User: The target is the archaeal flavin prenyltransferase UbiX: MTRRFIVGVSGASGMIYTVRLLQVLRGLKAEVHLILTRAAEKVLGNEGPLTVSQLKALASHCYDPEDLEAPIASGDFSHEGMVVAPCSMKTLAGIASGYSQNLLLRAADVALKEGRKLILVPRETPLNPIHLENMLKLARLGVVILPAMPAFYHKPENLSQLADFIVGKILDQLGVEHRLYRKWRQPSNLKGRKI
The starting nanobody, numbered sequentially, is: QVQLQESGGGLVQPGGSLRLSCAASGSIFDVIFLGWYRQAPGKQRELVAAIFSDGDTNYADSVKGRFTISRDNAKNTVYLQMNSLKPEDTAVYYCTALNLEYFKSYWGQGTQVTVSS

Predicted complex (target, then binder):
């Protein structure tokens, strides 16, 4: 059975995580439903390196953020998880307040009400207390808050390897097996080792 | 640096065929996306066909069944076989690649295809 996911892209830096996630899911033959906000299109246009059309080509289906009649706007649309990567502070706030003004926000709101996996990849530096409070509120509702804060212990040699820490964590939360990075050793195995 | 060089464009009658080639040079490895885009006068650049690292392909609706994208990894070259050409296929055709290691997109300079009776 084909695994189905929703990927939302909002207006923050971090398109490398989205591109890598879409590449991996495509390689696994997953059915990916993609939504870009207008702000995401502007960020992609300003930062590159790929066009909106190149990003959309990686997905199975793409939706206009204003099309509230799209199948992903309904609880009847079955999927195994929704990822918002990158997740802007505007999108975070919209989800946290239940203000579903566009299709991305509506799909996230539906994921919450149907008890489906929802993963947000916020990218904002620094964070203010409003951002933190919104993240905490959503975390308490079972939303996975997965900030774009990659580790370096796998010693990445290029940008894709750096991104693979974040993408690997996303895939773990989606229940998708991967070998994008080595998992850190369990504490029970640290006896007699230097750290 | 990746450099992409298109060839094979030209003038052809409606119903005819052309085969575009895109030779890649430099360090083009582990690309996730190789594709052809086109731009007609006064229009935005649009996807024509793409081939992915897993061999899967994607085509614009307007060219499905008429155009075929393929790649030869040994020659580091991607091809676009264009059959049953129509006047609306007239455009500059651009080869593109998306490299993941350095998160960069590359474009060729384009090759003109003109379909005219």
């Amino acid at each position: 059975m084909t695994r189905r996911f929703i990927v939302g892209v909002s207006g923050a830096s971090g398109m490398i995580y989205t591109v890598r996630l879409l590449q991996v899911l495509r390689g696994l033959k997953a059915e990916v439903h993609l939504i870009l906000t207008r702000a995401a299109e502007k960020v992609l246009g300003n930062e590159g390196p790929l066009t909106v059309s190149q990003l959309k080509a990686l997905a199975s289906h793409c939706y206009d953020p204003e099309d509230l009649e799209a199948p992903i706007a309904s609880g009847d649309f079955s999927h195994e998880g929704m990822v918002v990567a990158p997740c802007s502070m505007k999108t975070l706030a919209g989800i946290a307040s239940g203000y579903s003004q566009n299709l991305l926000l509506r799909a996230a709101d539906v994921a919450l009400k149907e008890g489906r996996k929802l993963i947000l990849v916020p990218r904002e530096t620094p964070l203010n207390p409003i951002h933190l409070e919104n993240m905490l509120k959503l975390a308490r509702l079972g939303v996975v808050i997965l900030p774009a804060m990659p580790a370096f212990y796998h010693k990445p040699e290029n940008l894709s390897q750096l991104a693979d820490f974040i993408v690997g964590k996303i895939l773990d939360q989606l229940g998708v097996e991967h070998r994008l990075y080595r998992k850190w050793r369990q504490p029970s195995n640290l006896k007699g080792r230097k750290i | 640096q990746v450099q992409l060089q298109e060839s094979g464009g030209g003038l052809v009658q409606p119903g005819g065929s052309l085969r575009l080639s895109c030779a890649a040079s430099g360090s083009i490895f582990d690309v996730i996306f190789l594709g052809w885009y086109r731009q007609a006068p006064g229009k935005q650049r649009e996807l024509v066909a793409a081939i992915f690292s897993d061999g899967d392909t994607n085509y614009a609706d307007s060219v499905k069944g008429r155009f075929t994208i393929s790649r030869d990894n040994a020659k580091n070259t991607v091809y676009l076989q264009m059959n049953s050409l129509k006047p609306e296929d007239t455009a500059v055709y651009y080869c593109t690649a998306l490299n993941l290691e350095y998160f960069k997109s590359y474009w060729g300079q384009g090759t003109q295809v003109t379909v005219s009776s």

Advisor: All structures and binding effects here are computed estimates that only experiments could confirm.

User: Is S53Q with K104W harmful or helpful?

Advisor: Harmful, the predictions say. The new side chains, like the old, only graze the target's Q23 and P49. Elsewhere, the binder's F103 trades target M15 and L50 for L159 and S160, though that doesn't clearly explain the loss. The starting design remains the reference.

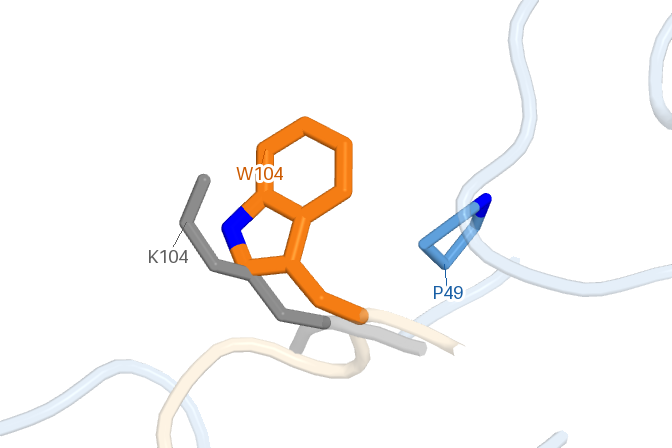
K104W beside target P49, with the old side chain gray, the new one orange and target residues blue. Dashes in these pictures mark polar contacts in a single prediction; the text counts only contacts that most of the models share.

User: Would F52L with N58R make the binder better?

Advisor: Probably, yes; predicted binding improves, making this the reference. In CDR2, leucine keeps phenylalanine's contacts with target R26 and A57 but loses L58. Where asparagine only brushed target A57, the longer arginine hydrogen-bonds to its backbone. That bond may outweigh sitting near the target's positive R26, though neither mutation is tested alone.

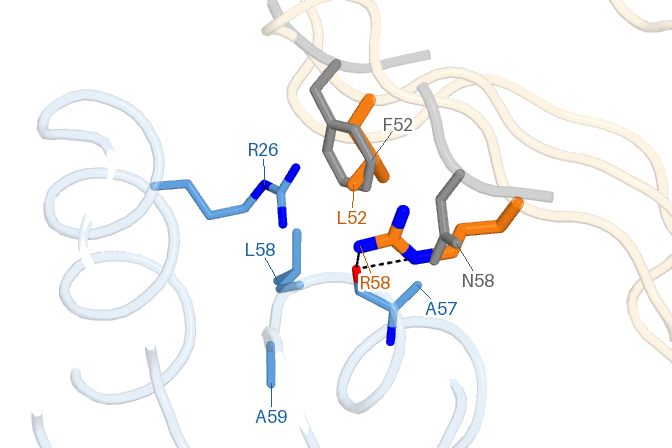
F52L and N58R with target R26, A57, L58 and A59.

User: Would you keep or drop the E101D, Y102G variant?

Advisor: Either way; predicted binding doesn't shift, so the reference stays. The shorter aspartate in CDR3 still rests on target N158 and keeps the backbone hydrogen bond to L159, losing the one to S160. The binder's Y102 only skimmed target N158 and L159, so glycine may sacrifice little.

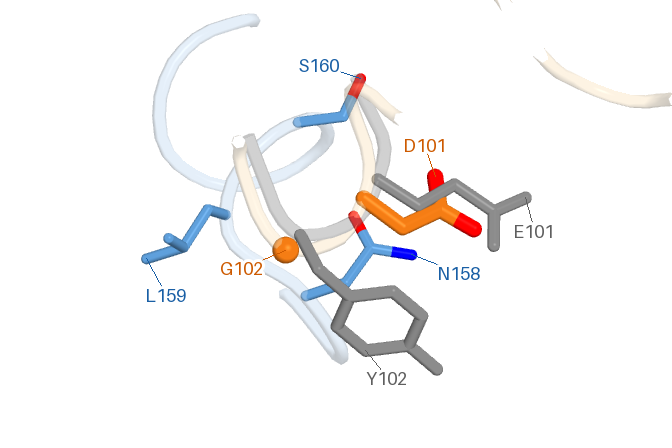
E101D and Y102G with target N158, L159 and S160.

User: True or false: I32Y with F103L would cost the binder some binding.

Advisor: True, and the predicted loss is large, so both are dropped. The binder's I32 lay against target Q23, whereas tyrosine finds no stable partner. Its F103 spanned a hydrophobic patch of target M15, I16, V19, P49 and L50, where the smaller leucine reaches only I16 and P49. Either loss could matter.

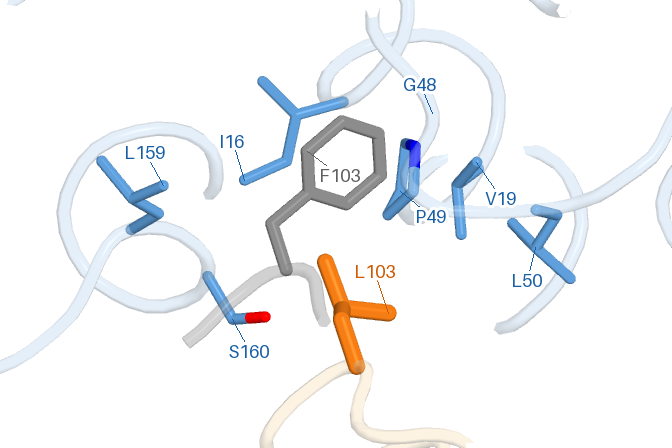
F103L with target I16, V19, P49, L50 and their neighbors.

User: Are L98W and F103V together harmful or helpful?

Advisor: Very harmful, apparently; the variant has no reliable predicted pose and is discarded. The binder's L98 sat against target P49 and L50, adjoining the patch under its F103. Tryptophan may crowd that spot while valine underfills the patch, but there are no trustworthy new contacts to check.

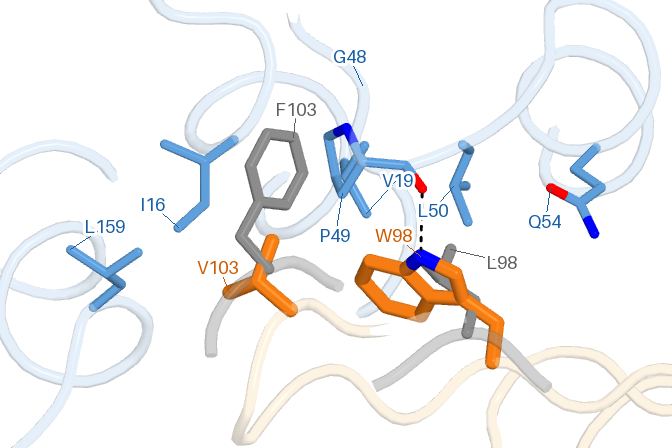
L98W and F103V with target I16, V19, P49, L50 and Q54.

User: Would E101D with S105N improve the binder?

Advisor: Probably, yes; it is predicted to bind better and becomes the reference. The binder's S105 simply leaned on target P49. Asparagine keeps that contact, and its amide hydrogen-bonds to the P49 backbone and to target Q54. Aspartate again holds target N158 and L159. Since E101D appeared in a neutral pair earlier, S105N is the likelier contributor, though it isn't isolated.

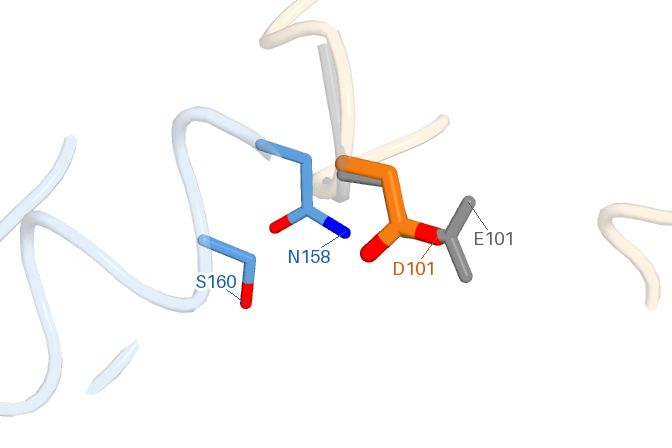
E101D with target N158 and S160.

User: Keep or drop F33L with F103L?

Advisor: Drop it; predicted binding suffers badly. In CDR1, leucine at 33 keeps target Q54 but loses A57. Leucine at 103 holds target I16 and P49 and picks up L159, yet gives up M15, V19 and L50. This patch seems to favor a broad aromatic ring.

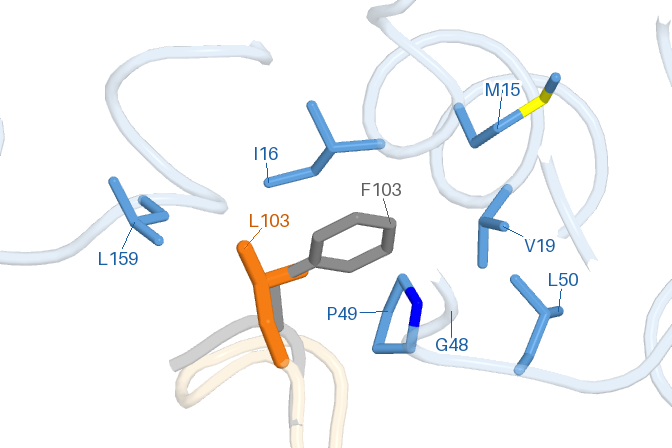
F103L with target M15, I16, V19, P49, L50 and L159.

User: True or false: I32V with F33L would weaken binding.

Advisor: False; predicted binding is retained, without a gain, so the reference stands. Valine nestles against target V19 and L58, where isoleucine only grazed Q23. Leucine again keeps target Q54 and loses A57. That F33L is tolerated here points toward F103L as the previous trial's problem, unless valine is compensating.

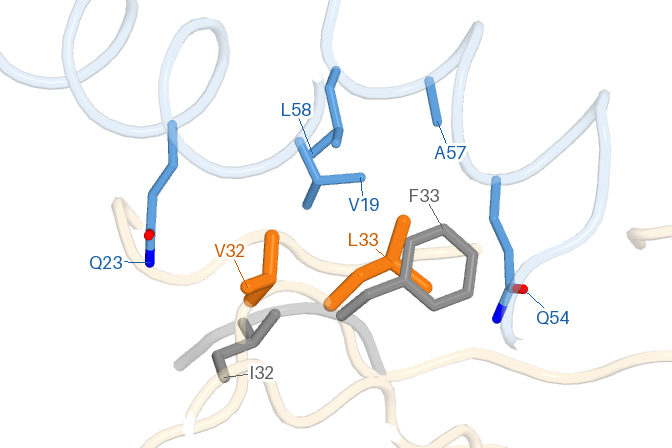
I32V and F33L with target V19, Q23, Q54, A57 and L58.

User: Is the combination D54V, L98V and L100Y harmful or helpful?

Advisor: Harmful by a wide predicted margin, so none is kept. Valine at 54 cannot form aspartate's salt bridge with target R26. Valine at 98 keeps target L50 and adds P49. Tyrosine at 100 hydrogen-bonds to target R20 and Q23 but abandons leucine's hydrophobic contact with V19. Losing the charge pair or that contact may outweigh the new bonds.

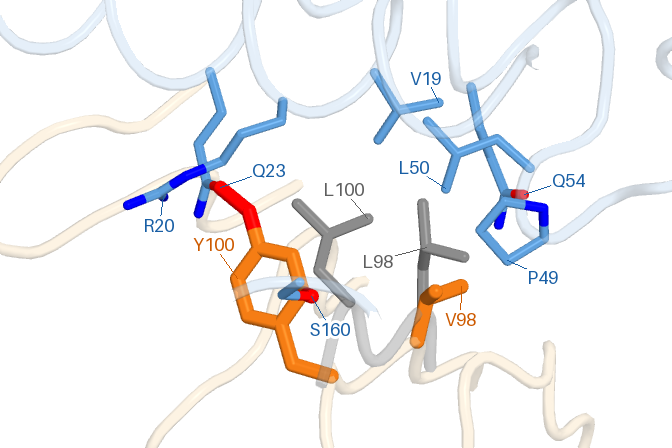
L98V and L100Y with target V19, R20, Q23, P49 and L50.

User: Would F33E with N105T make the binder better?

Advisor: Probably not; it looks far worse, with no dependable predicted pose, and is set aside. The binder's F33 covered target Q54 and A57, where glutamate might bury an unpaired charge. Threonine may be too short to reproduce asparagine's hydrogen bonds to target P49 and Q54.

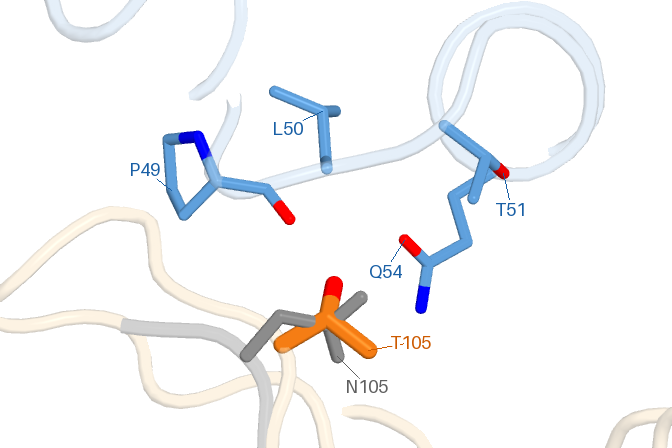
N105T laid onto the reference's pose, with target P49, L50, T51 and Q54.

User: Would you keep a variant with F29A, N99L and K104R?

Advisor: Keep it; predicted binding improves, and it becomes the reference. None of the new residues touches the target consistently, and of the old ones only K104 brushed target P49. Elsewhere, the binder's I32 gains target V19 and L58, while its L100 loses V19. The loops may settle differently, but direct contacts don't explain the gain.

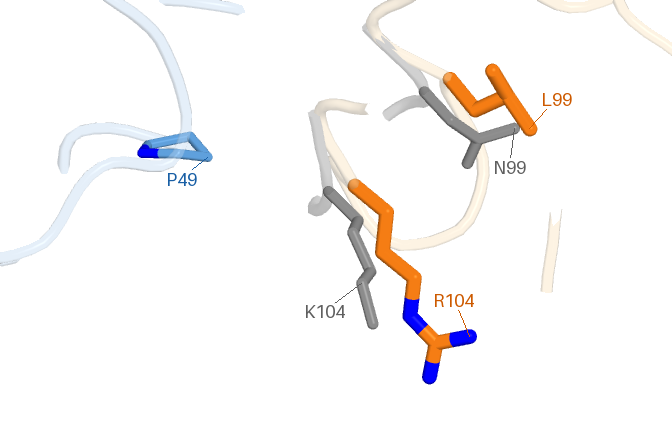
N99L and K104R with target P49.

User: True or false: S53I, D54S and R58D together would cost some binding.

Advisor: True; predicted binding falls sharply, no credible pose emerges, and the reference holds. In the reference, the binder's S53 hydrogen-bonds to target Q23, its D54 forms salt bridges with target R26 and K29, and its R58 bonds to the backbone of target A57 and A59. The replacements lack the hydroxyl, negative charge and long hydrogen-bond donor at those respective positions, which may dismantle CDR2's polar network.

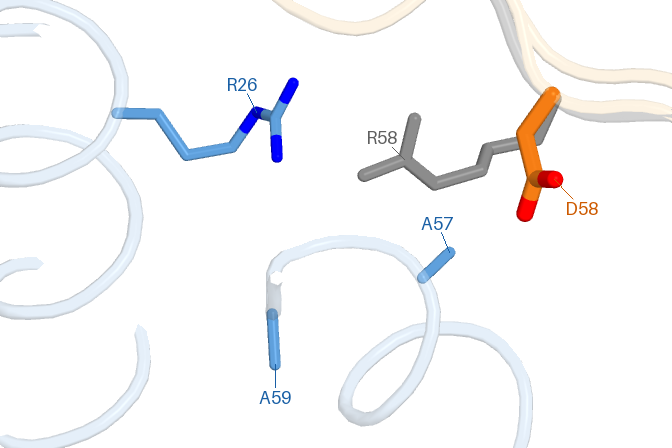
R58D laid onto the reference's pose, with target R26, A57 and A59.

User: Is L52M with D101S harmful or helpful?

Advisor: Strongly harmful in the predictions, so it is rejected. Methionine keeps leucine's contact with target R26 and adds A57. Serine retains the backbone bond to target L159, but loses the one to S160 along with aspartate's hydrogen bond and packing at N158. A looser hold on that loop is a plausible cause.

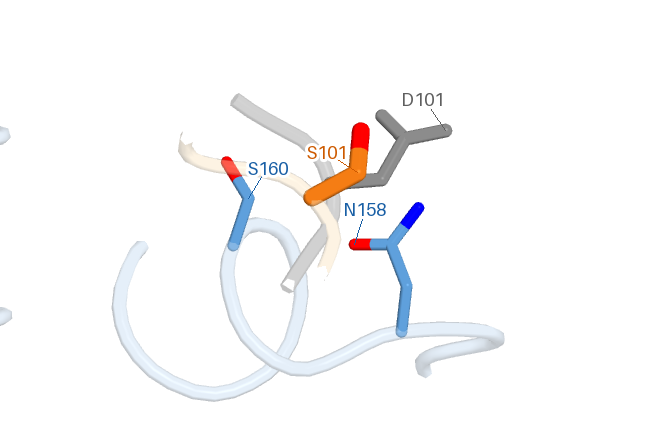
D101S with target N158 and S160.

User: Would T96L with N105Q make a better binder?

Advisor: Probably not; it looks much worse, with no convincing predicted pose, so the reference is unchanged. Both original residues hydrogen-bond to target Q54. Leucine's side chain cannot, and glutamine's extra carbon may misplace its amide.

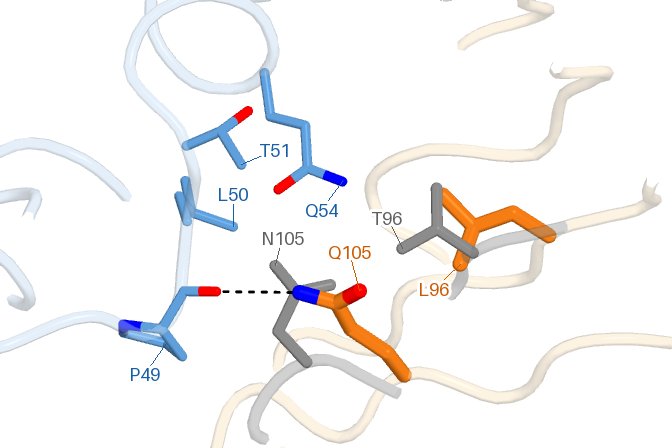
T96L and N105Q with target P49, L50, T51 and Q54.

User: Keep or drop S53E with R58I?

Advisor: Drop it; predicted binding suffers. Glutamate preserves serine's hydrogen bond and packing with target Q23. Isoleucine rests on target A57 and removes the like-charge pairing with R26, but forfeits arginine's bonds to the A57 and A59 backbone. Those bonds may matter more than the repulsion.

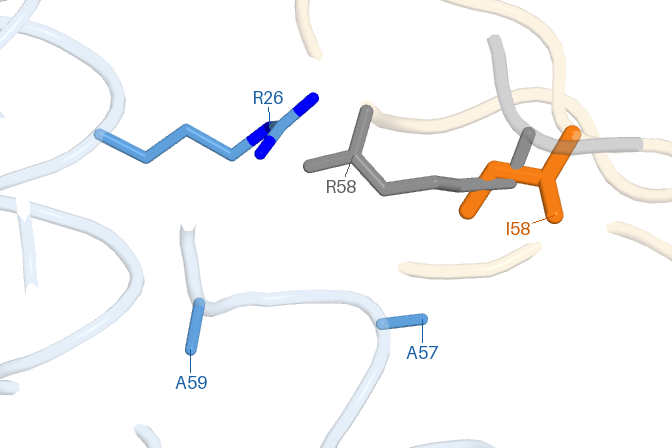
R58I with target R26, A57 and A59.

User: Which design is best overall?

Advisor: The one carrying F29A, F52L, N58R, N99L, E101D, K104R and S105N. It has a confidently modelled interface and is predicted to bind far better than the start.

Its sequence is: QVQLQESGGGLVQPGGSLRLSCAASGSIADVIFLGWYRQAPGKQRELVAAILSDGDTRYADSVKGRFTISRDNAKNTVYLQMNSLKPEDTAVYYCTALLLDYFRNYWGQGTQVTVSS

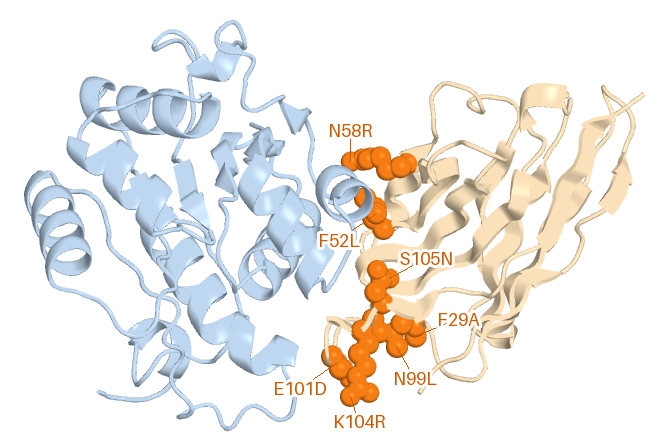
The final complex, with the target pale blue, the binder pale orange and side chains that differ from the start as orange spheres.

User: What does this target want from a binder?

Advisor: With mutations always tested in groups, single-position lessons are inferences. The predictions favor phenylalanine at binder position 103 over the hydrophobic patch around target I16, V19 and P49, flanked by leucines at 98 and 100. Binder positions 32 and 33 suit hydrophobic residues, with some room to shrink.

Around that core, they favor well-placed polar groups. The binder's T96 and N105 hydrogen-bond to target Q54, and its framework Y37 to target T51 and S53. An acidic residue at binder position 101 holds the target's N158 loop. In CDR2, S53 meets target Q23, D54 and D56 pair with the target's basic R26/K29 patch, and R58 reaches the backbone of target A57 and A59.

The predictions argue against smaller aliphatic residues at binder position 103, bulky aromatics at 32, 98 or 100, a charge at 33, and removing the acids at 54 and 101 or the hydrogen-bonding groups at 58, 96 and 105.